Side-chain replacements in a minibinder against ATP-dependent 6-phosphofructokinase

The target is ATP-dependent 6-phosphofructokinase: MKKIAVITPGGDAPGMNPAVRAVVREGLIRGHEVYGVYHGYRGLIDGNIERFNLRSVSGIINRGGTMLGTRRCPDMKTKEGQGRALANLAGHGIEGLVVIGGDGSMQGGAVLSRAGIKVIGIPASIDNDIFGTDETIGFDTAVNTSVEAIDKIRDTAASHDRIFIVEVMGREHGFLALSVGIAAGAEFILAPEAPLTVASLSAELNTERYCNKTSVIIVFAEGAGNPFTLAEQLRASVPVEIRVSSLGYIQRGGSPSARSRILACRFGAHAVELLSENRTNEVVVLQGDAVTSIPIETCVNGVKQLDDKLYKLAGRLSQ

The starting binder is: GDKYLAIATLDMKDIPGSDIQHVTAPIFVEDDNGEMLAKTREFEVPSSLTEQETYEEVDRRLRAQ

A model of the two together, with the target as the first chain:
Amino acid sequence: MKKIAVITPGGDAPGMNPAVRAVVREGLIRGHEVYGVYHGYRGLIDGNIERFNLRSVSGIINRGGTMLGTRRCPDMKTKEGQGRALANLAGHGIEGLVVIGGDGSMQGGAVLSRAGIKVIGIPASIDNDIFGTDETIGFDTAVNTSVEAIDKIRDTAASHDRIFIVEVMGREHGFLALSVGIAAGAEFILAPEAPLTVASLSAELNTERYCNKTSVIIVFAEGAGNPFTLAEQLRASVPVEIRVSSLGYIQRGGSPSARSRILACRFGAHAVELLSENRTNEVVVLQGDAVTSIPIETCVNGVKQLDDKLYKLAGRLSQ
Amino acid sequence: GDKYLAIATLDMKDIPGSDIQHVTAPIFVEDDNGEMLAKTREFEVPSSLTEQETYEEVDRRLRAQ
Repeated sequence: MKKIAVITPGGDAPGMNPAVRAVVREGLIRGHEVYGVYHGYRGLIDGNIERFNLRSVSGIINRGGTMLGTRRCPDMKTKEGQGRALANLAGHGIEGLVVIGGDGSMQGGAVLSRAGIKVIGIPASIDNDIFGTDETIGFDTAVNTSVEAIDKIRDTAASHDRIFIVEVMGREHGFLALSVGIAAGAEFILAPEAPLTVASLSAELNTERYCNKTSVIIVFAEGAGNPFTLAEQLRASVPVEIRVSSLGYIQRGGSPSARSRILACRFGAHAVELLSENRTNEVVVLQGDAVTSIPIETCVNGVKQLDDKLYKLAGRLSQ
Repeated sequence: GDKYLAIATLDMKDIPGSDIQHVTAPIFVEDDNGEMLAKTREFEVPSSLTEQETYEEVDRRLRAQ
């Protein structure tokens, strides 16, 4: 395999830049020509492809987001768009593609793989909801950002004698909410996988255990519903002042943590190794302490389960 | 300067005899050193807005700065 490319099609996650850097540098070290594709599958369709050298990725290891950019691309679902993407890859002689992103990014890569491009996926997402990997690039960084915000909420005079519902991302899963909740010492964690009724939560909040606390933090996964609706419903039976904080997209930004950078470096190097072995249609994954790989189809068709032991531990420690 | 990150909370108070409410919003910003700081901003918005609508409107104004 002579020429490879790297692409970040999906939404931003901290650590995409160190992953791009690792793919480019490992690829060049192994004697490949390495290309960057700007703006995801839109850029691939439009021919926005640049040949990189070592200096192309200088100074990006600590930078949030992705130097390549991201963009939604509905045209990639069409035969015409796929044909244009393949024509541009063929026009540069690109044989291998490293796809950094979530499920949707992997699915786009699988389409190109069926047409003969060798594709290796790298899971990057703040949601940590990709089946087959224990951790996605950017998850630890998003946890740290959210915990910092919650710590600042607790430390303000305005937080005293109040309940804060802090909404975190995670799409339809509670992986981010669970880790944030444990790490921030949240009194409650509301995840779509473990719903609580308003009546049950109101009853708990009115117990002696919680009614005298300086502050109460409820970490709320976006997939569990609407936090403003929850606040309104709780106000009917909970006399303590209730406030909502939606952290929003700051969880997608910021400088990647050391853990996210190291994971990105390991995943990037392994993805290039697999391409150098002419392997295709696989996603690099973390299983325990090991970096390995699984088929893309296994990754995109699987459903990752919430860690039930960790959820129960959070409940035991929240007192 | 400082880059807006997120709203920490909203304190909403109706202005008596008006269709305007006063909003006090502690917000998170990032300074030039990358440090997350809390700062307070104040707004006046229609009192007809729900809490969620007020949150979205304040967020929109802060992003536009």

All structures and binding changes here are a computational model's predictions, not experimental observations.

1. The predicted effect of F28->H in the binder is that binding gets weaker. F28, on the third strand, rests against the target's helical residues A149, K152 and I153. Histidine still reaches A149 and K152 but loses I153, which suggests that a smaller, more polar ring covers this largely nonpolar patch less well. The starting design remains the current lead.

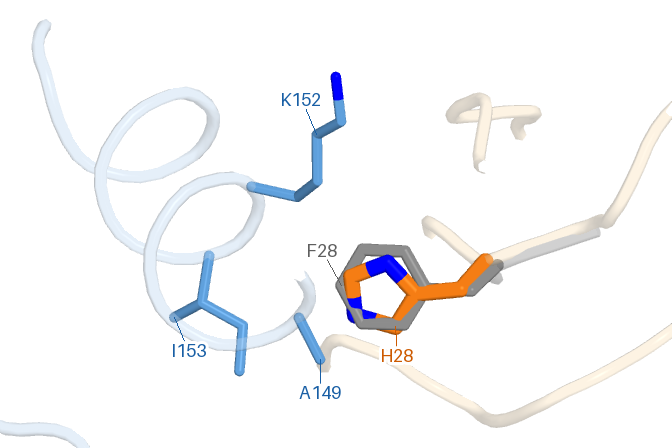
F28->H beside target A149, K152 and I153, with the old side chain in gray, the new one in orange and target residues in blue. The close-ups each come from a single predicted structure, whose polar contacts are dashed; the text goes by what most predictions agree on, which may be fewer bonds.

2. With F28->G, the binder's predicted hold on the target loosens greatly. The model finds no reliable placement for this variant, so its contacts cannot be read. Glycine removes the whole side chain that covers target A149, K152 and I153, and it also tends to destabilize strands, so either effect could contribute. F28 stays.

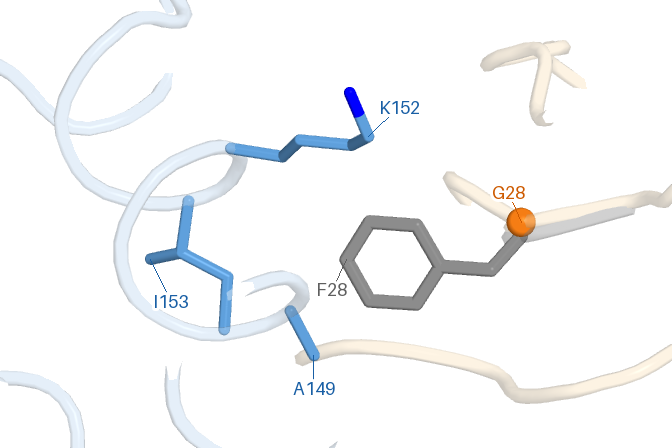
F28->G, superimposed on the earlier design's pose, with target A149, K152 and I153.

3. When A8->M/D11->E is modeled, the complex with the target is stabilized. At binder loop position 8, methionine keeps alanine's backbone hydrogen bond to target S245 and adds contact with target T156. On the binder's second strand, D11's salt bridge to target R243 gives way to an E11 that only grazes target R162 and R243. Extra packing by the longer methionine is a plausible source of the gain, but the replacements come together, so neither can take the credit. Both go into the new current lead.

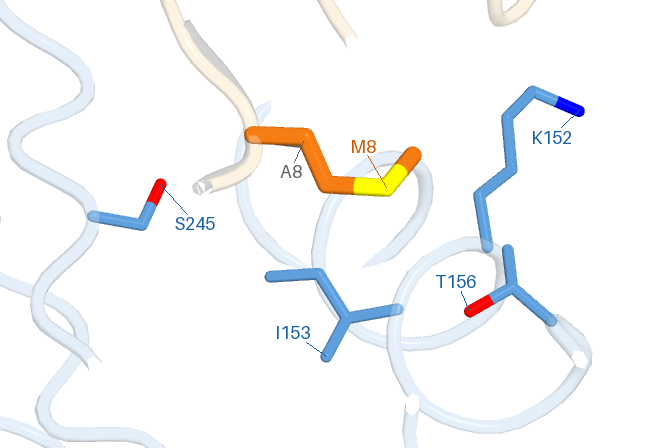
A8->M with target K152, I153, T156 and S245.

4. If T9->S is introduced, the predicted verdict for binding is improvement. In the current lead, this binder loop residue lies against target R243, and serine touches both R243 and target F164. Dropping threonine's methyl group may let the loop settle more comfortably on the target's strands. That reading is tentative, since T9 also touches F164 in the starting design. S9 is carried forward.

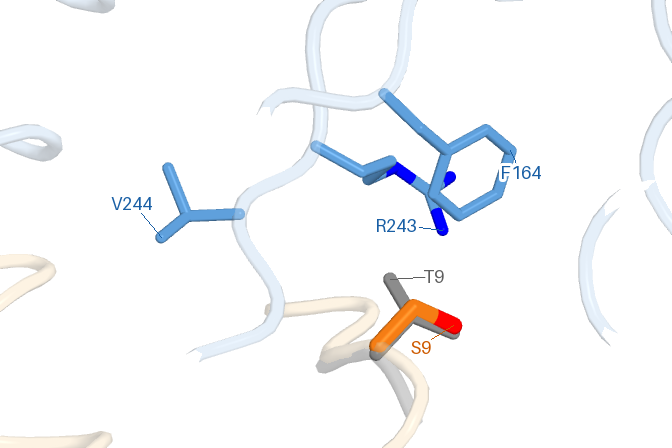
T9->S with target F164, R243 and V244.

5. The expected effect of I7->V/E51->Q is much weaker binding. On the binder's first strand, valine preserves the backbone hydrogen bond to target S245. On the binder's helix, Q51 still leans on target F228, but the salt bridge to target R235 becomes a hydrogen bond from a neutral amide. Hydrogen bonds gained from binder M8 and S9 to target S245 and R243, respectively, do not compensate. The lost charge is a reasonable suspect, though the smaller side chain at position 7 could matter too. Neither replacement is kept.

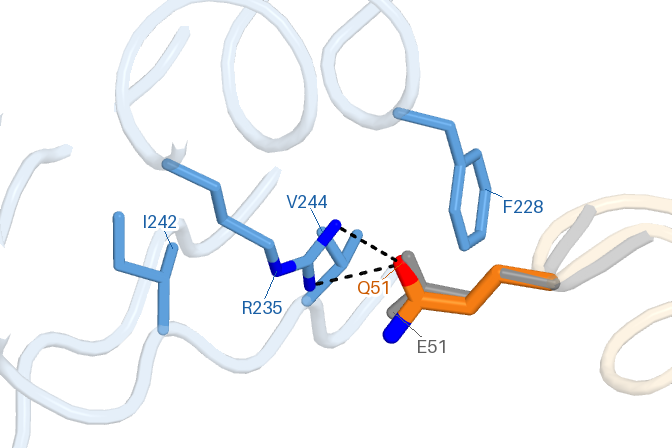
E51->Q with target F228, R235, I242 and V244.

6. With M8->D, the modeled grip on the target becomes far looser. In the current lead, binder M8 nestles against target I153 and T156. Aspartate makes a backbone hydrogen bond to target S245 but gives up that packing. A short, charged side chain probably pays to shed its water here while covering little of the nonpolar surface. M8 stays.

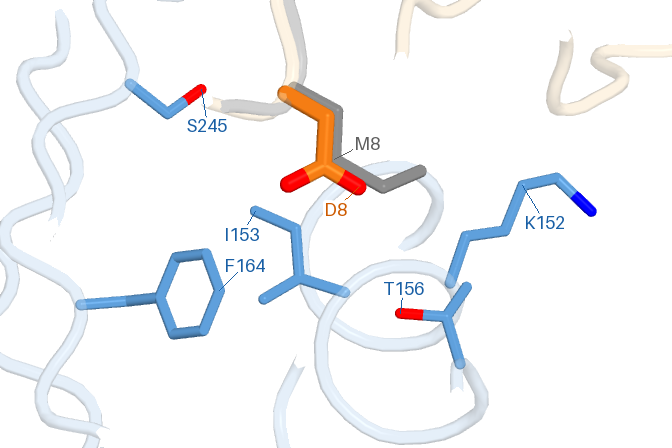
M8->D with target K152, I153, T156, F164 and S245.

7. When E11->R/R63->V is modeled, the stability of the complex is about the same. Binder E11 only brushes target R243, and arginine puts a like charge near it. Position 63, on the binder's helix, has no persistent target contact before or after. The possible repulsion has no evident net cost, although opposing effects of the two replacements cannot be excluded. The current lead is unchanged.

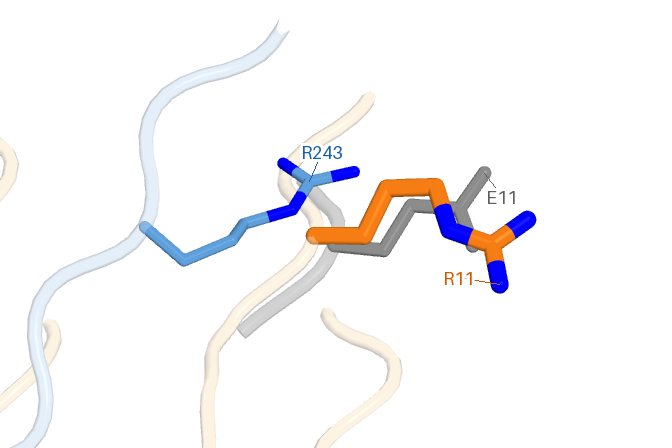
E11->R with target R243.

8. If L37->E is introduced, the forecast for binding is essentially no change. Leucine, on the binder's fourth strand, makes only glancing contact with target K152, and so does glutamate. An acid near a lysine looks attractive on paper, but no salt bridge appears, perhaps because the side chain is poorly placed to form one. L37 is retained.

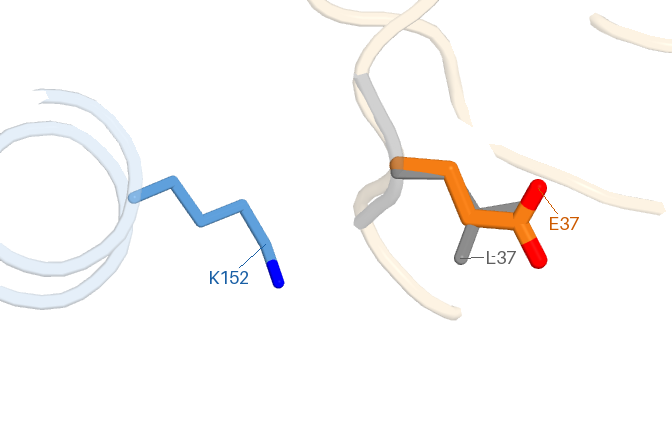
L37->E with target K152.

9. The predicted result of E30->R is stronger binding. E30, on the binder's third strand, has no lasting contact with the target, whereas arginine forms a salt bridge with target E148. A long, positive side chain appears to suit this acidic spot on the target's helix. Nearby packing shifts as well: binder F28 gains target L247, while binder M36 stops packing against target K152. This variant becomes the current lead.

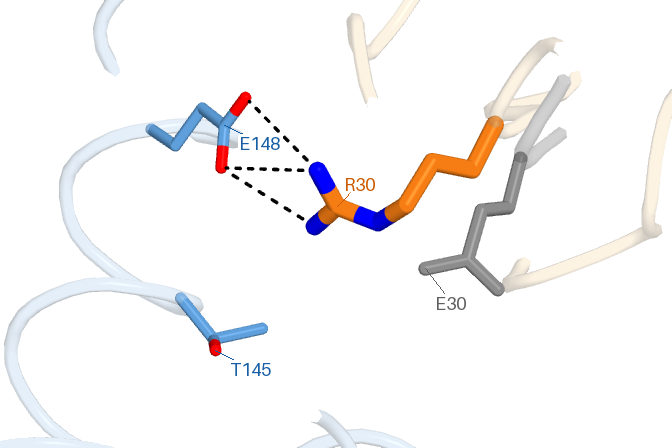
E30->R with target T145 and E148.

10. With A38->I, the binder's computed hold is about unchanged. Alanine on the fourth strand just skims target K152 and T156, while isoleucine sits against K152. Binder M8 also picks up target F164, and binder M36 regains its packing with K152. The added contacts bring no clear benefit, for reasons the structure leaves open. A38 stays.

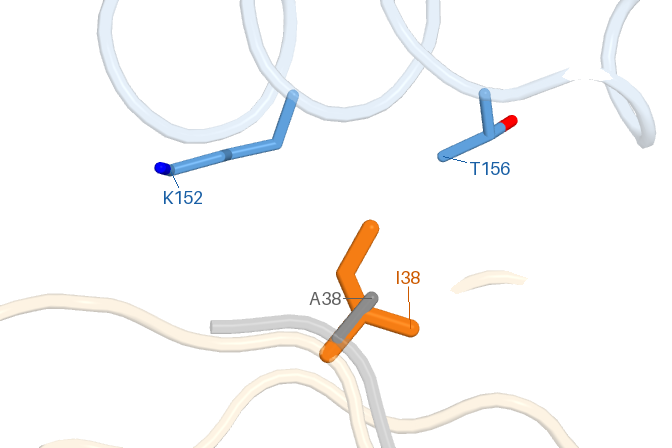
A38->I with target K152 and T156.

11. When M36->A/R63->E is modeled, the complex is strongly destabilized. On the binder's fourth strand, alanine keeps M36's backbone hydrogen bond to target K152 but loses its packing against target E148 and A149. Binder R63, which in the current lead lies against target Y249 and hydrogen-bonds to it, becomes a glutamate with no stable partner. Binder F28 also loses target L247, and binder R30 loses its bridge to E148. The earlier tolerance of R63->V points toward position 36, but R63 was not engaged in that background, so the blame remains unresolved. Both replacements are dropped.

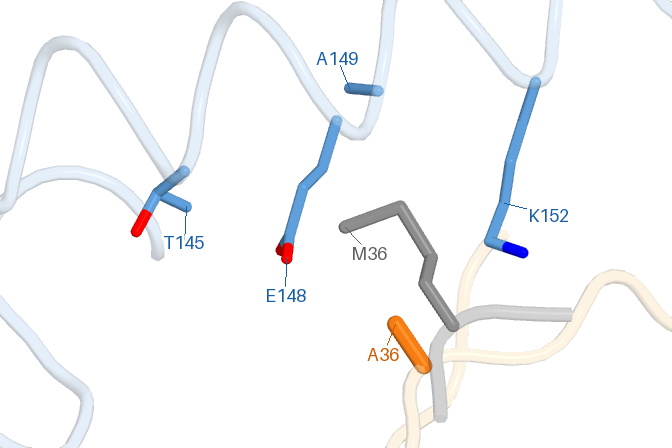
M36->A with target T145, E148, A149 and K152.

12. If N33->A is introduced, binding is predicted to stay much as it is. This binder loop position makes no sustained target contact with either side chain, which fits the outcome. Binder M8 gains a contact with target K152, without apparent benefit. The current lead keeps N33.

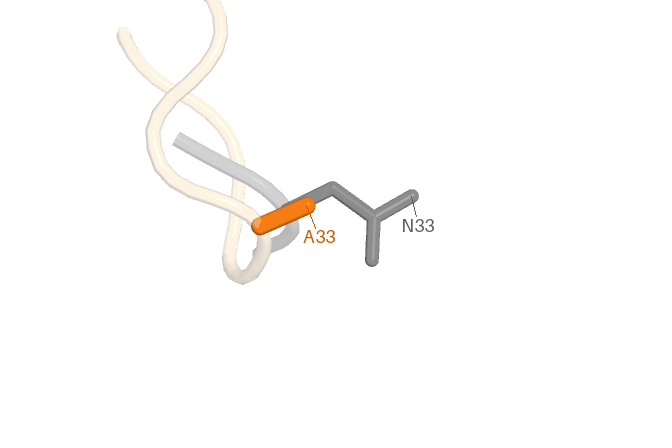
N33->A, with no target residue near enough to be drawn.

13. The expected effect of R30->E/E51->D is that binding gets far weaker. Returning binder position 30 to glutamate undoes an earlier gain and removes the salt bridge to target E148. Binder D51 still pairs with target R235, but the shorter side chain no longer rests on target F228. Binder M8 and F28 also lose target I153 and L247, respectively, while binder M36 regains packing with target K152. The reversal probably explains part of the drop, and the cost of D51 alone is unknown. Neither is carried forward.

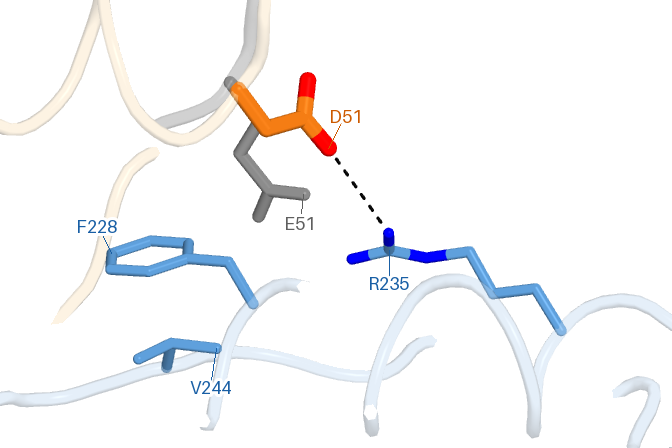
E51->D with target F228, R235 and V244.

14. With M36->H, the predicted hold loosens sharply. Histidine retains the backbone hydrogen bond to target K152 and the contact with target E148, and even adds a hydrogen bond to E148. However, it loses target A149, binder R30 no longer bridges to E148, and binder F28 loses target L247. The new polar interaction seems a poor exchange for the arrangement around methionine. M36 stays.

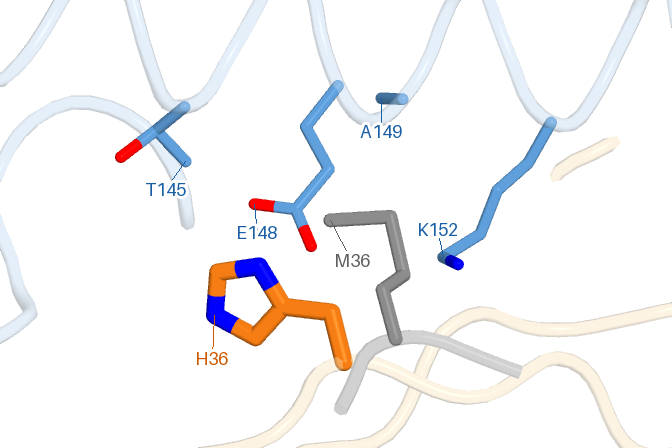
M36->H with target T145, E148, A149 and K152.

15. When M36->Y is modeled, the complex is greatly destabilized. Tyrosine spreads across target T145, E148 and I250, but loses target A149 and the backbone hydrogen bond to target K152. Once more, binder F28 loses target L247 and binder R30 loses its salt bridge. Because alanine, histidine and tyrosine variants share these side-chain losses, size alone is an unlikely explanation. Methionine's slim, flexible chain may reach A149 while letting its neighbors keep their contacts. The current lead stands.

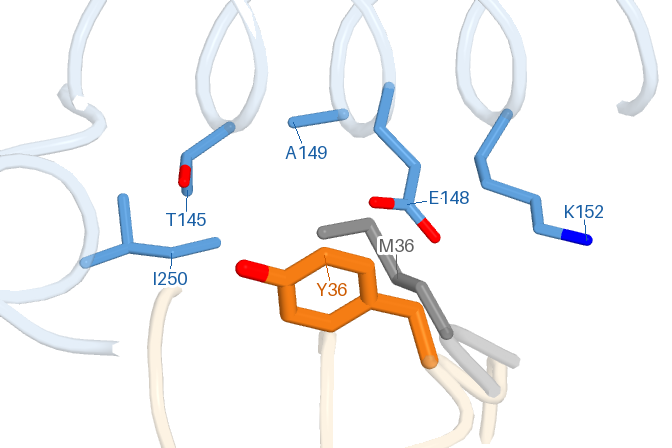
M36->Y with target T145, E148, A149, K152 and I250.

The best design overall is variant 9, which carries A8->M/T9->S/D11->E/E30->R. It is predicted to bind far better than the starting design, and its interface is modeled with confidence.

Its sequence is: GDKYLAIMSLEMKDIPGSDIQHVTAPIFVRDDNGEMLAKTREFEVPSSLTEQETYEEVDRRLRAQ

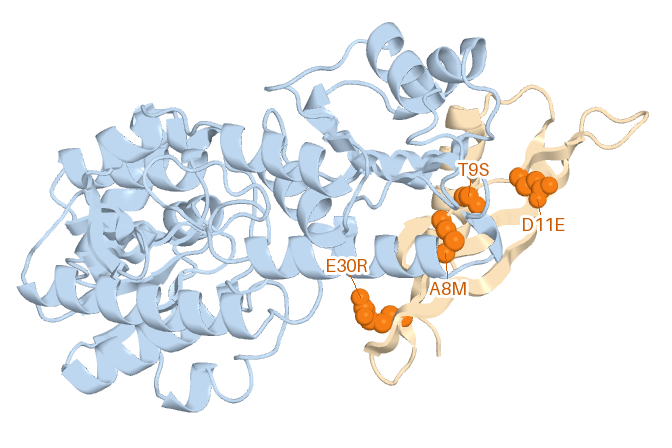
The whole final complex, with the target in pale blue, the binder in pale orange and the side chains that differ from the start as orange spheres.

The predictions favor a binder that covers the target's helical face with nonpolar side chains. That means phenylalanine at binder position 28 against target A149, K152, I153 and nearby L247, methionine at 36 against target E148 and A149, and methionine at 8 against target I153 and T156. Beside them, arginine is favored at binder position 30, where it pairs with target E148.

Along the target's strands, the favored design makes backbone hydrogen bonds from binder I7 and L10 to target S245 and R243, and serine is preferred to threonine at binder position 9. On the binder's helix, E51 offers both the charge for target R235 and the reach for target F228, so it is worth keeping, although it is only ever replaced alongside another residue. Binder L5 and A6 cover target I250 and L247, while binder Q52 and Y55 rest on F228 and hydrogen-bond to target N226 and the S246 backbone, respectively. Alternatives at those positions are untested.

The replacements tried at binder positions 33, 37 and 38 make little predicted difference, and the evidence at 11 and 63 shows no clear preference. What the predictions argue against is histidine or glycine at 28, aspartate at 8, glutamate at 30, and a ring such as histidine or tyrosine in place of methionine at 36, even when it brings new contacts.